# Design review: a nanobody against a Roseateles glutaredoxin domain-containing protein

The starting design is a nanobody modelled against a glutaredoxin domain-containing protein from Roseateles, where it sits over the end of a helix, the following loop and a nearby strand.

Target sequence: MAWRELWPLLAIVAVVWGLSTWARQGLHEGQAQSLRERAKPGDIVMLSSRSCAYCSQAREWFEAERIPYAECFIESNAQCAQRFRETLAQGTPTFLVRGQVIVGLDRARMVALLEQAGAVQR

Starting design: EVQLVESGGGLVQPGRSLTLSCAASGFTYDDTWSGWYRQAPGKQRELVAAIRLENTYYADSVKGRFTISRDNAKNSIYLQMNSLRPEDTALYYCARRIPSGGSSILVWGQGTQVTVSS

Backbone model:
Amino acid sequence: MAWRELWPLLAIVAVVWGLSTWARQGLHEGQAQSLRERAKPGDIVMLSSRSCAYCSQAREWFEAERIPYAECFIESNAQCAQRFRETLAQGTPTFLVRGQVIVGLDRARMVALLEQAGAVQR
Amino acid sequence: EVQLVESGGGLVQPGRSLTLSCAASGFTYDDTWSGWYRQAPGKQRELVAAIRLENTYYADSVKGRFTISRDNAKNSIYLQMNSLRPEDTALYYCARRIPSGGSSILVWGQGTQVTVSS
């Protein structure tokens, strides 16, 4: 009965939702391109654990975007576990980006560190 | 703004004790890791001891000699250093993991010098 009167509102919500998701995807794609251009092998190390859902999400993103990274598991690699403890991070994933610590997948901070370190090291 | 201020460093003879203090301001989180690092001249900074809630960690080189503790009422952590050795000589830093945005950052103090010499 009121469906015809609600249809325009549903359309607006769908458009807003669609534009929001499109904008987020564009941001992450730009971040991925910046990381591909700046990261060298060894620049990004993910300190990971095997049953970590956020670690799986990060891995999928790095693989899909072809960003160079290394991963080690704190449960099976003593050096990885030691490095993780030294960060004082509460959980995984934790990234070492040219020796700097980022807890969780913070794409913007990761891009910023590679831009800054690249400029300084040149 | 969060600030950490270390105190209690100094010059002591081998075998003596010191207690380091780290007072935090602008932050009262008690469910994050906090710890003490040290850096000797020409060496990399290393984690010495850490505490989160009731969990503690100690580097092998200090186990049994150093004790980390926390006083939430004073928003402070402490490092009791017993049986000090010349190799414990370093600049000691307090650090605390603090939420920031959707992530966290490690906030550092300026450091307090500990020198163990006869």
């Amino acid at each position: 009965m009121a469906w015809r009167e609600l249809w325009p509102l549903l359309a607006i919500v769908a458009v807003v939702w669609g534009l929001s998701t499109w904008a987020r995807q564009g941001l992450h794609e730009g971040q991925a391109q910046s990381l591909r251009e700046r990261a060298k092998p060894g620049d990004i190390v993910m300190l990971s654990s095997r049953s970590c859902a956020y670690c799986s999400q990060a891995r999928e993103w790095f693989e899909a975007e072809r960003i160079p990274y290394a991963e080690c598991f704190i449960e099976s690699n003593a050096q990885c576990a030691q490095r993780f403890r030294e960060t004082l991070a509460q959980g995984t994933p934790t990234f070492l980006v040219r020796g700097q610590v980022i807890v969780g997948l913070d794409r913007a901070r990761m891009v910023a560190l590679l831009e800054q370190a690249g400029a300084v090291q040149r | 703004e969060v600030q950490l201020v270390e105190s209690g460093g100094g010059l002591v003879q081998p075998g003596r004790s010191l207690t380091l203090s780290c007072a935090a301001s602008g932050f009262t989180y008690d469910d994050t890791w906090s710890g003490w690092y040290r850096q000797a001249p020409g060496k990399q900074r290393e984690l010495v001891a850490a505490i989160r809630l009731e969990n503690t960690y100690y580097a092998d080189s200090v186990k049994g000699r150093f004790t980390i503790s926390r006083d939430n009422a004073k928003n402070s952590i402490y490092l009791q250093m017993n049986s000090l050795r010349p190799e414990d000589t370093a600049l000691y830093y307090c650090a605390r993991r603090i939420p920031s945005g959707g992530s966290s950052i490690l906030v550092w103090g300026q450091g307090t010098q500990v020198t163990v010499s006869s």

Numbering runs sequentially along each chain, without an antibody scheme. The binder's W33, Y37, L47 and L106 surround target L88, and L47 also meets target E86. Binder Y37, R97 and S103 hydrogen-bond to the target backbone at E86, T87 and V103, respectively. Binder Y57 hydrogen-bonds to target Q82 and rests against R85.

All structures and changes in binding here are predictions, not measurements. Each mutant is made from the baseline, the best design up to that point, and compared with it.

## I105→Y

Binder I105, in CDR3, only grazes target R109. Replacing it with tyrosine is predicted to weaken binding. The mutant cannot be placed reliably, so its contacts offer no explanation.

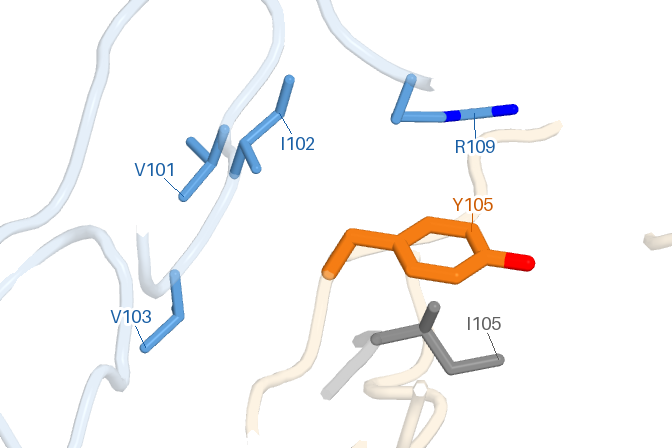
I105→Y beside target V101, I102, V103 and R109, with the old side chain gray, the new one orange and target residues blue. The close-ups each come from a single predicted structure, whose polar contacts are dashed; the text counts only contacts that most of the models share.

## S34→L

Leucine replaces CDR1 residue S34, which brushes target L88. The modelled interface deteriorates, leaving the pose uncertain. A larger side chain may disturb the neighbouring binder residues that hold L88.

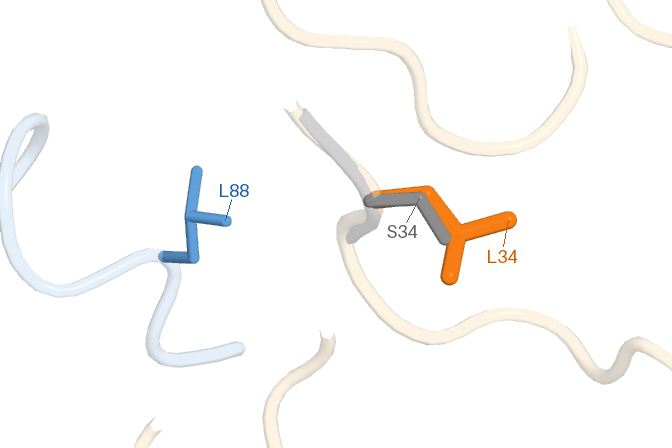
S34→L near target L88, overlaid on the baseline pose.

## R97→H and I105→Y

In CDR3, R97 hydrogen-bonds to the backbone of target T87, and I105 lightly touches target R109. With histidine and tyrosine in their places, the mutant is predicted to bind better and becomes the baseline.

H97 hydrogen-bonds to the backbones of both T87 and L88 and lies against L88, while Y105 meets target I102 and R109. Binder S104 and L106 gain backbone-to-backbone hydrogen bonds with target V103 and V101, and binder A50 reaches L88. Binder L47, Y57 and L106 lose their packing with E86, R85 and L88, respectively.

The compact histidine may fit the target loop better, letting CDR3 settle along the strand. Since Y105 alone was unfavorable, H97 seems necessary, though the two may cooperate.

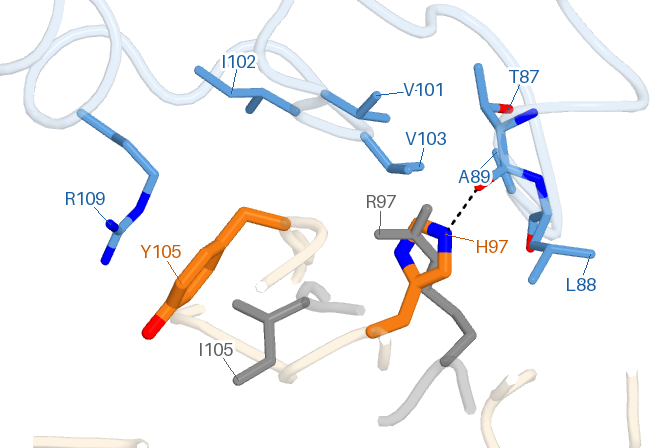
R97→H and I105→Y with target T87 to A89, V101 to V103 and R109.

## T32→P and S104→R

Proline replaces T32 in CDR1, which skims target Q90, and arginine replaces S104 in CDR3, whose backbone pairs with target V103. Together they are predicted to impair binding severely. No dependable pose emerges; proline may distort CDR1, or arginine may crowd the strand pairing.

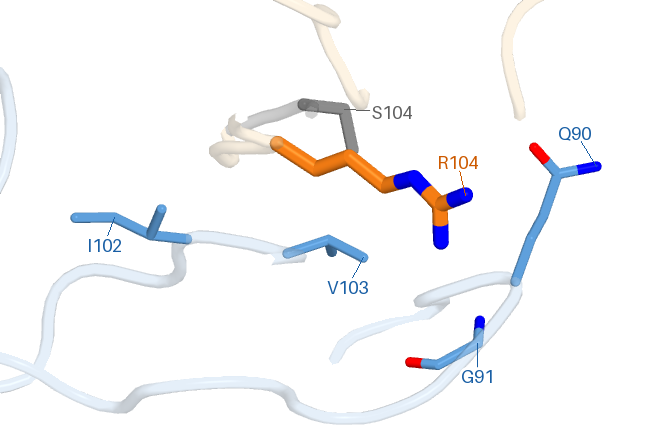
S104→R on the baseline pose, with target Q90, G91, I102 and V103.

## G35→W and S104→Y

Aromatic rings replace binder G35, a CDR1 residue at the fringe of target L88, and S104, the backbone partner of target V103. The modelled interface deteriorates sharply, and the binder's position is unresolved. Either site may lack room for a ring.

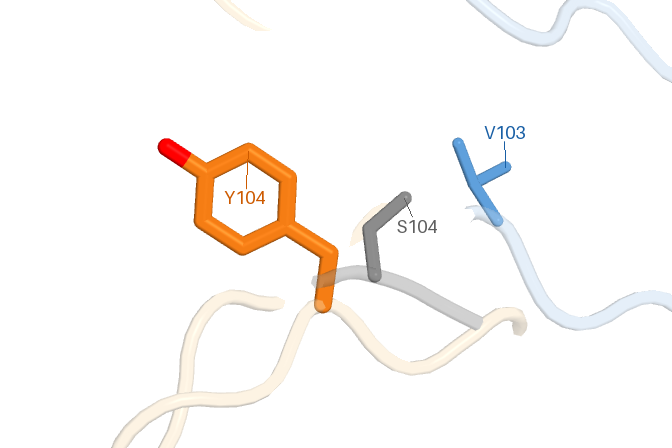
S104→Y beside target V103, overlaid on the baseline pose.

## S103→M and Y105→W

In CDR3, S103 hydrogen-bonds to the backbone of target V103, and Y105 lies against target I102 and R109. Substituting methionine and tryptophan is predicted to weaken binding greatly. New contacts cannot be assigned, but methionine lacks serine's hydroxyl and tryptophan may be too broad for tyrosine's place.

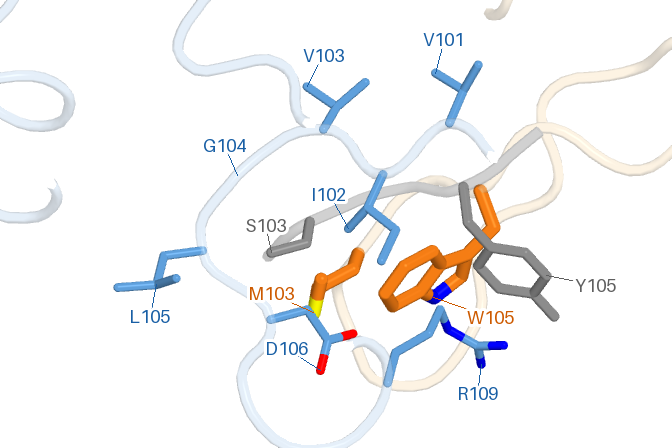
S103→M and Y105→W on the baseline pose, with target V101 to D106 and R109.

## S103→M and Y105→E

Methionine again replaces the serine bonded to target V103, while glutamate replaces the ring against target I102 and R109. This mutant is predicted to bind far worse, with no trustworthy placement. Glutamate could in principle pair with R109, but any such attraction apparently fails to offset what is lost.

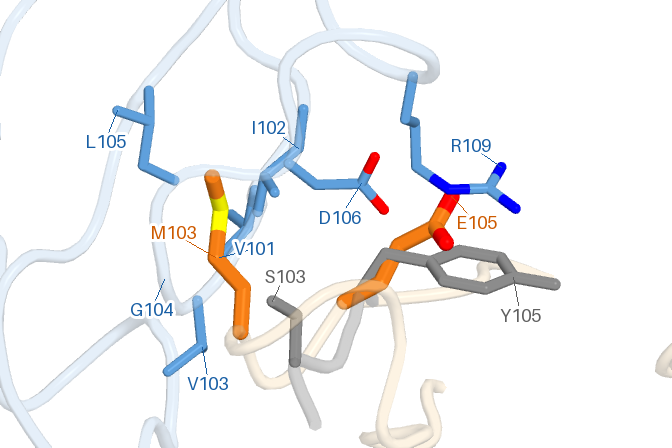
S103→M and Y105→E on the baseline pose, with target V101 to D106 and R109.

## S103→Y

Tyrosine alone replaces binder S103, the hydrogen-bond partner of target V103. Predicted binding is essentially unchanged, and the baseline keeps serine. Y103 gives up that bond and lies across target G104, L105 and D106. The new packing probably compensates, suggesting that the bond is replaceable.

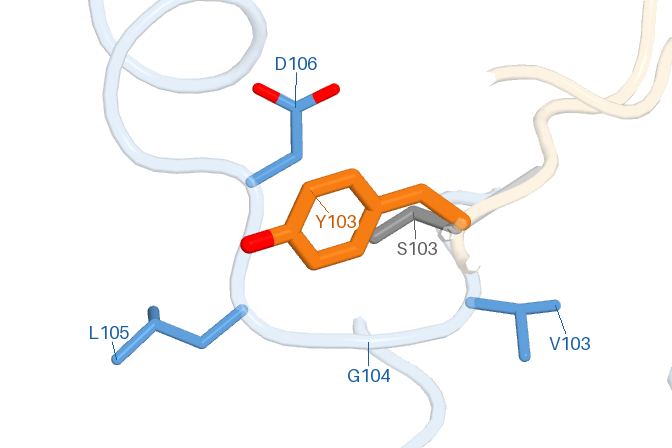
S103→Y with target V103, G104, L105 and D106.

## D31→N

Binder D31, in CDR1, makes only glancing contact with target Q90. Changing it to asparagine is predicted to strengthen binding, and the substitution is carried forward. N31 touches Q90 just as lightly, so the contacts do not explain the gain. Removing a negative charge may help.

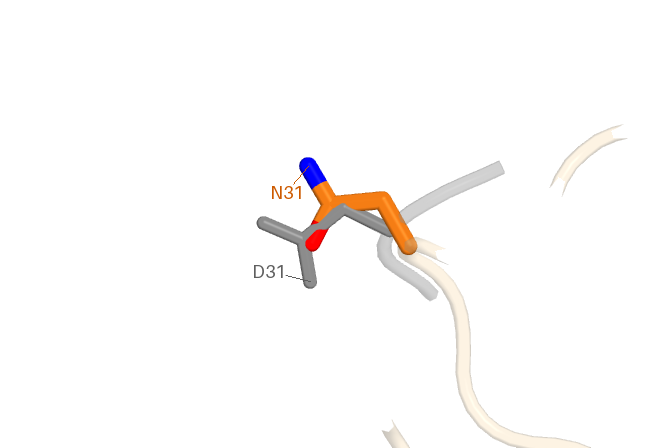
D31→N, with no target residue near enough to be drawn.

## G35→Y and S103→N

Tyrosine replaces binder G35, just within reach of target L88, and asparagine replaces S103, bonded to target V103. The modelled interface deteriorates badly, with no clear pose. Because position 103 accepts a much larger residue, crowding at 35 is the likelier cause, though neither substitution is isolated.

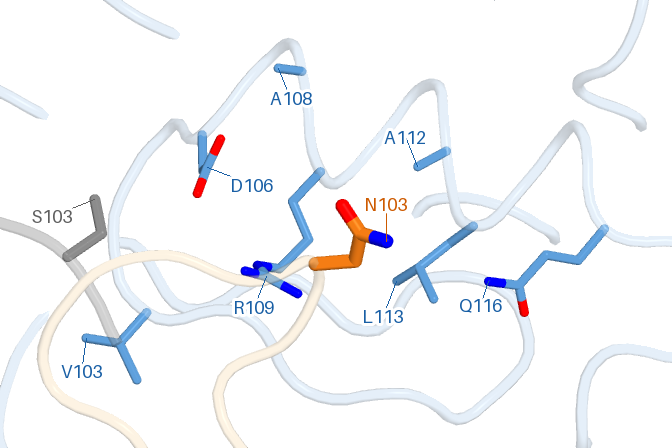
S103→N on the baseline pose, with target residues including V103, D106 and R109.

## S104→I and Y105→D

Binder S104 pairs with the backbone of target V103, and Y105 now rests mainly on target R109. Isoleucine and aspartate here are predicted to impair binding heavily. The resulting arrangement is uncertain; branching at 104 may obstruct the pairing, or the short aspartate may be a poor substitute for the ring.

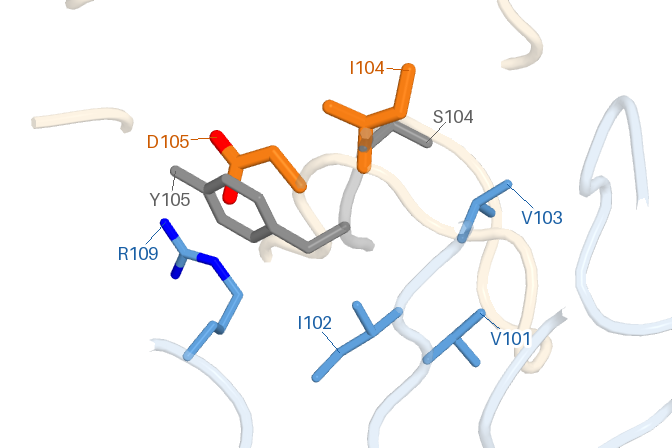
S104→I and Y105→D on the baseline pose, with target V101 to V103 and R109.

## N31→R and R52→A

Binder N31, which grazes target Q90, becomes arginine, and R52 in CDR2, which leans on Q90, becomes alanine. The mutant is predicted to bind much worse and cannot be positioned with confidence. Shortening R52 may remove support for Q90, although the added charge at 31 could also matter.

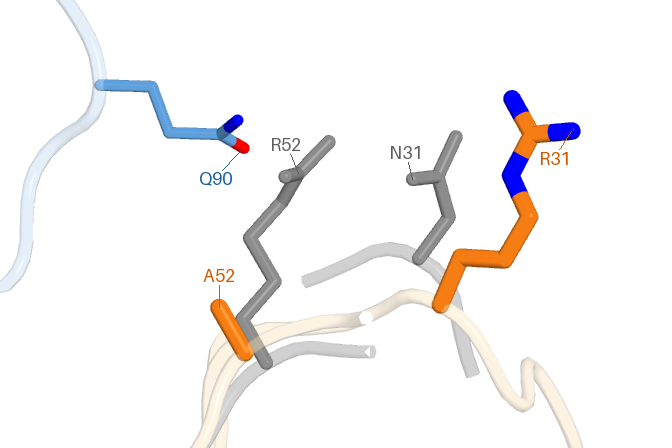
R52→A and N31→R near target Q90, overlaid on the baseline pose.

## R52→S and S104→W

Serine replaces binder R52, against target Q90, and tryptophan replaces S104, paired with target V103. The combination is predicted to weaken binding drastically, and no reliable pose results. Lost packing at 52 and excess bulk at 104 are both plausible causes.

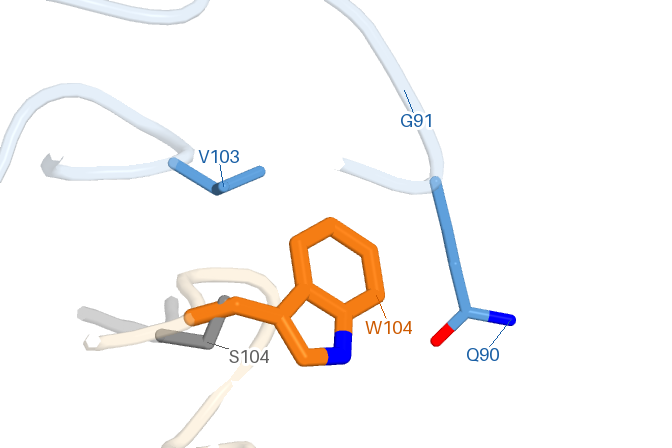
S104→W on the baseline pose, with target Q90, G91 and V103.

## H97→L

Binder H97 hydrogen-bonds to the backbones of target T87 and L88 and sits against L88 and A89. With leucine there, the modelled interface deteriorates greatly.

L97 keeps only the packing with L88. Binder A50 loses L88 and S103 loses its bond to target V103, while binder L47, S104 and L106 gain contact with target E86, V103 and L88, respectively. Leucine's side chain cannot hydrogen-bond, and nonpolar contact apparently cannot replace a polar partner for this stretch of backbone.

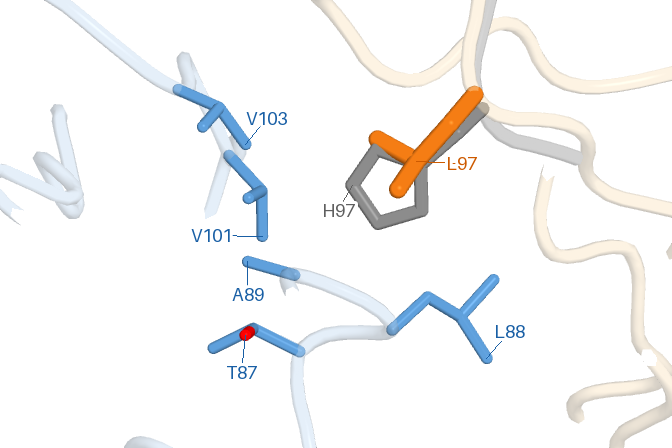
H97→L with target T87, L88, A89, V101 and V103.

## L106→W

CDR3 residue L106 nestles against target V101 and pairs with its backbone. Tryptophan in its place is predicted to impair binding severely. The new contacts are unknown, but the large ring probably does not fit where the two backbones meet.

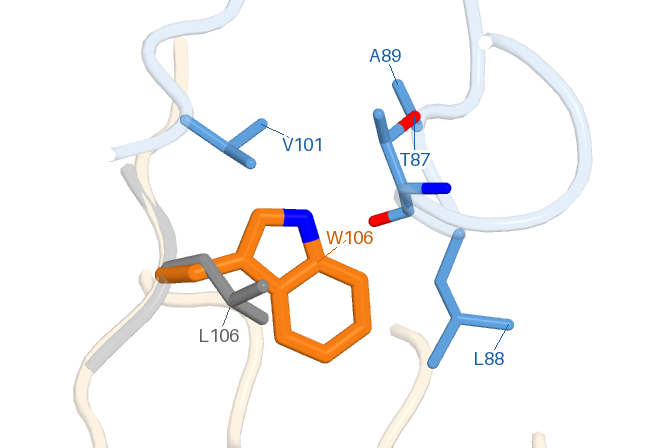
L106→W on the baseline pose, with target T87 to A89 and V101.

## I98→V and S103→T

In CDR3, valine replaces I98, which has no consistent target contact, and threonine replaces S103, bonded to target V103. The pair is predicted to improve binding and enters the baseline.

V98 likewise makes no lasting contact, while T103 exchanges the hydrogen bond for packing against target G104 and D106. Threonine's methyl group may suit this loop, or valine may help CDR3 settle. Tyrosine made similar contacts without a gain, so neither substitution can take sole credit.

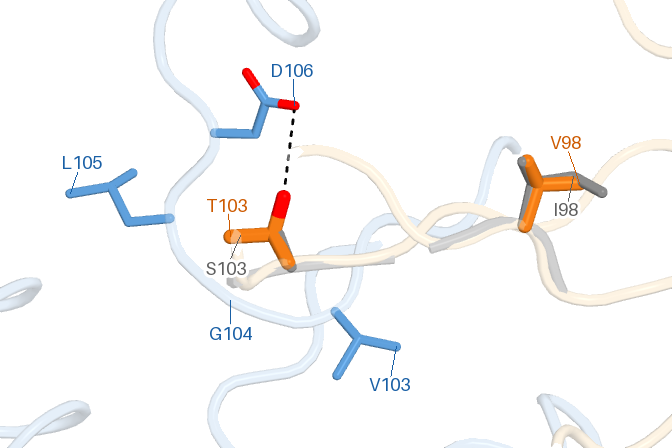
S103→T and I98→V with target V103 to D106.

## G35→L and S104→M

Leucine replaces binder G35, at the edge of target L88, and methionine replaces S104, paired with target V103. The mutant is predicted to bind far worse, and its placement is unclear. As with earlier enlargements at these sites, crowding is a reasonable guess.

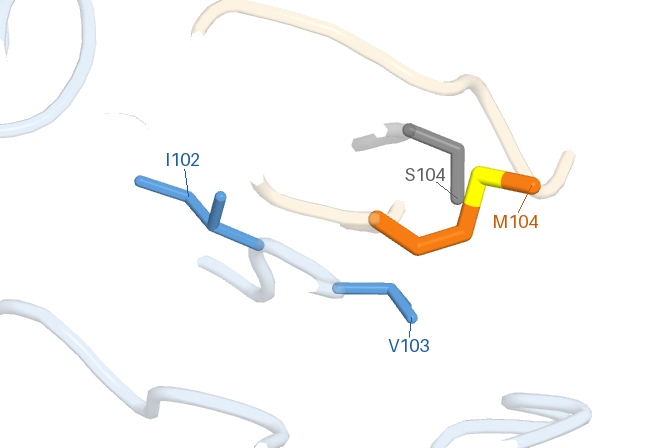
S104→M on the baseline pose, with target I102 and V103.

## The resulting design

The best design carries D31→N, R97→H, I98→V, S103→T and I105→Y. It is predicted to bind far better than the start, with moderate confidence in the modelled interface.

Final design: EVQLVESGGGLVQPGRSLTLSCAASGFTYDNTWSGWYRQAPGKQRELVAAIRLENTYYADSVKGRFTISRDNAKNSIYLQMNSLRPEDTALYYCARHVPSGGTSYLVWGQGTQVTVSS

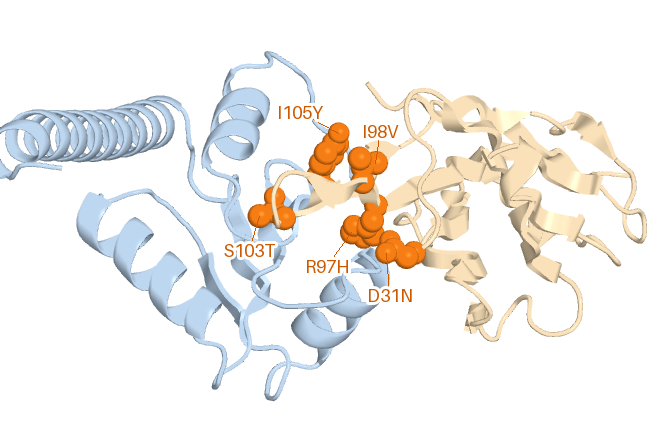
The final complex, with the target pale blue, the binder pale orange and side chains that differ from the start as orange spheres.

## What this target wants from a binder

The predictions favor enclosing target L88 with aromatic and nonpolar side chains, here binder W33, Y37, L47 and A50, while satisfying the nearby backbone. Y37 bonds to target E86, and position 97 does best with a compact polar ring, histidine, that reaches T87 and L88. Binder W33 and R52 flank target Q90, and framework R45 contacts target R122.

They also favor pairing CDR3 with the target strand, through the backbones of binder S104 and L106 at V103 and V101. The preferred combination has a small residue at 104, leucine at 106, threonine at 103 together with valine at 98, and tyrosine at 105 against target R109 when H97 is present. Neutral asparagine is preferred to aspartate at 31.

The clearest things to avoid are leucine at binder positions 34 or 97 and tryptophan at 106. Enlarging G35 or S104, shortening R52 and making 105 acidic also look unfavorable, although each was tried only alongside another substitution.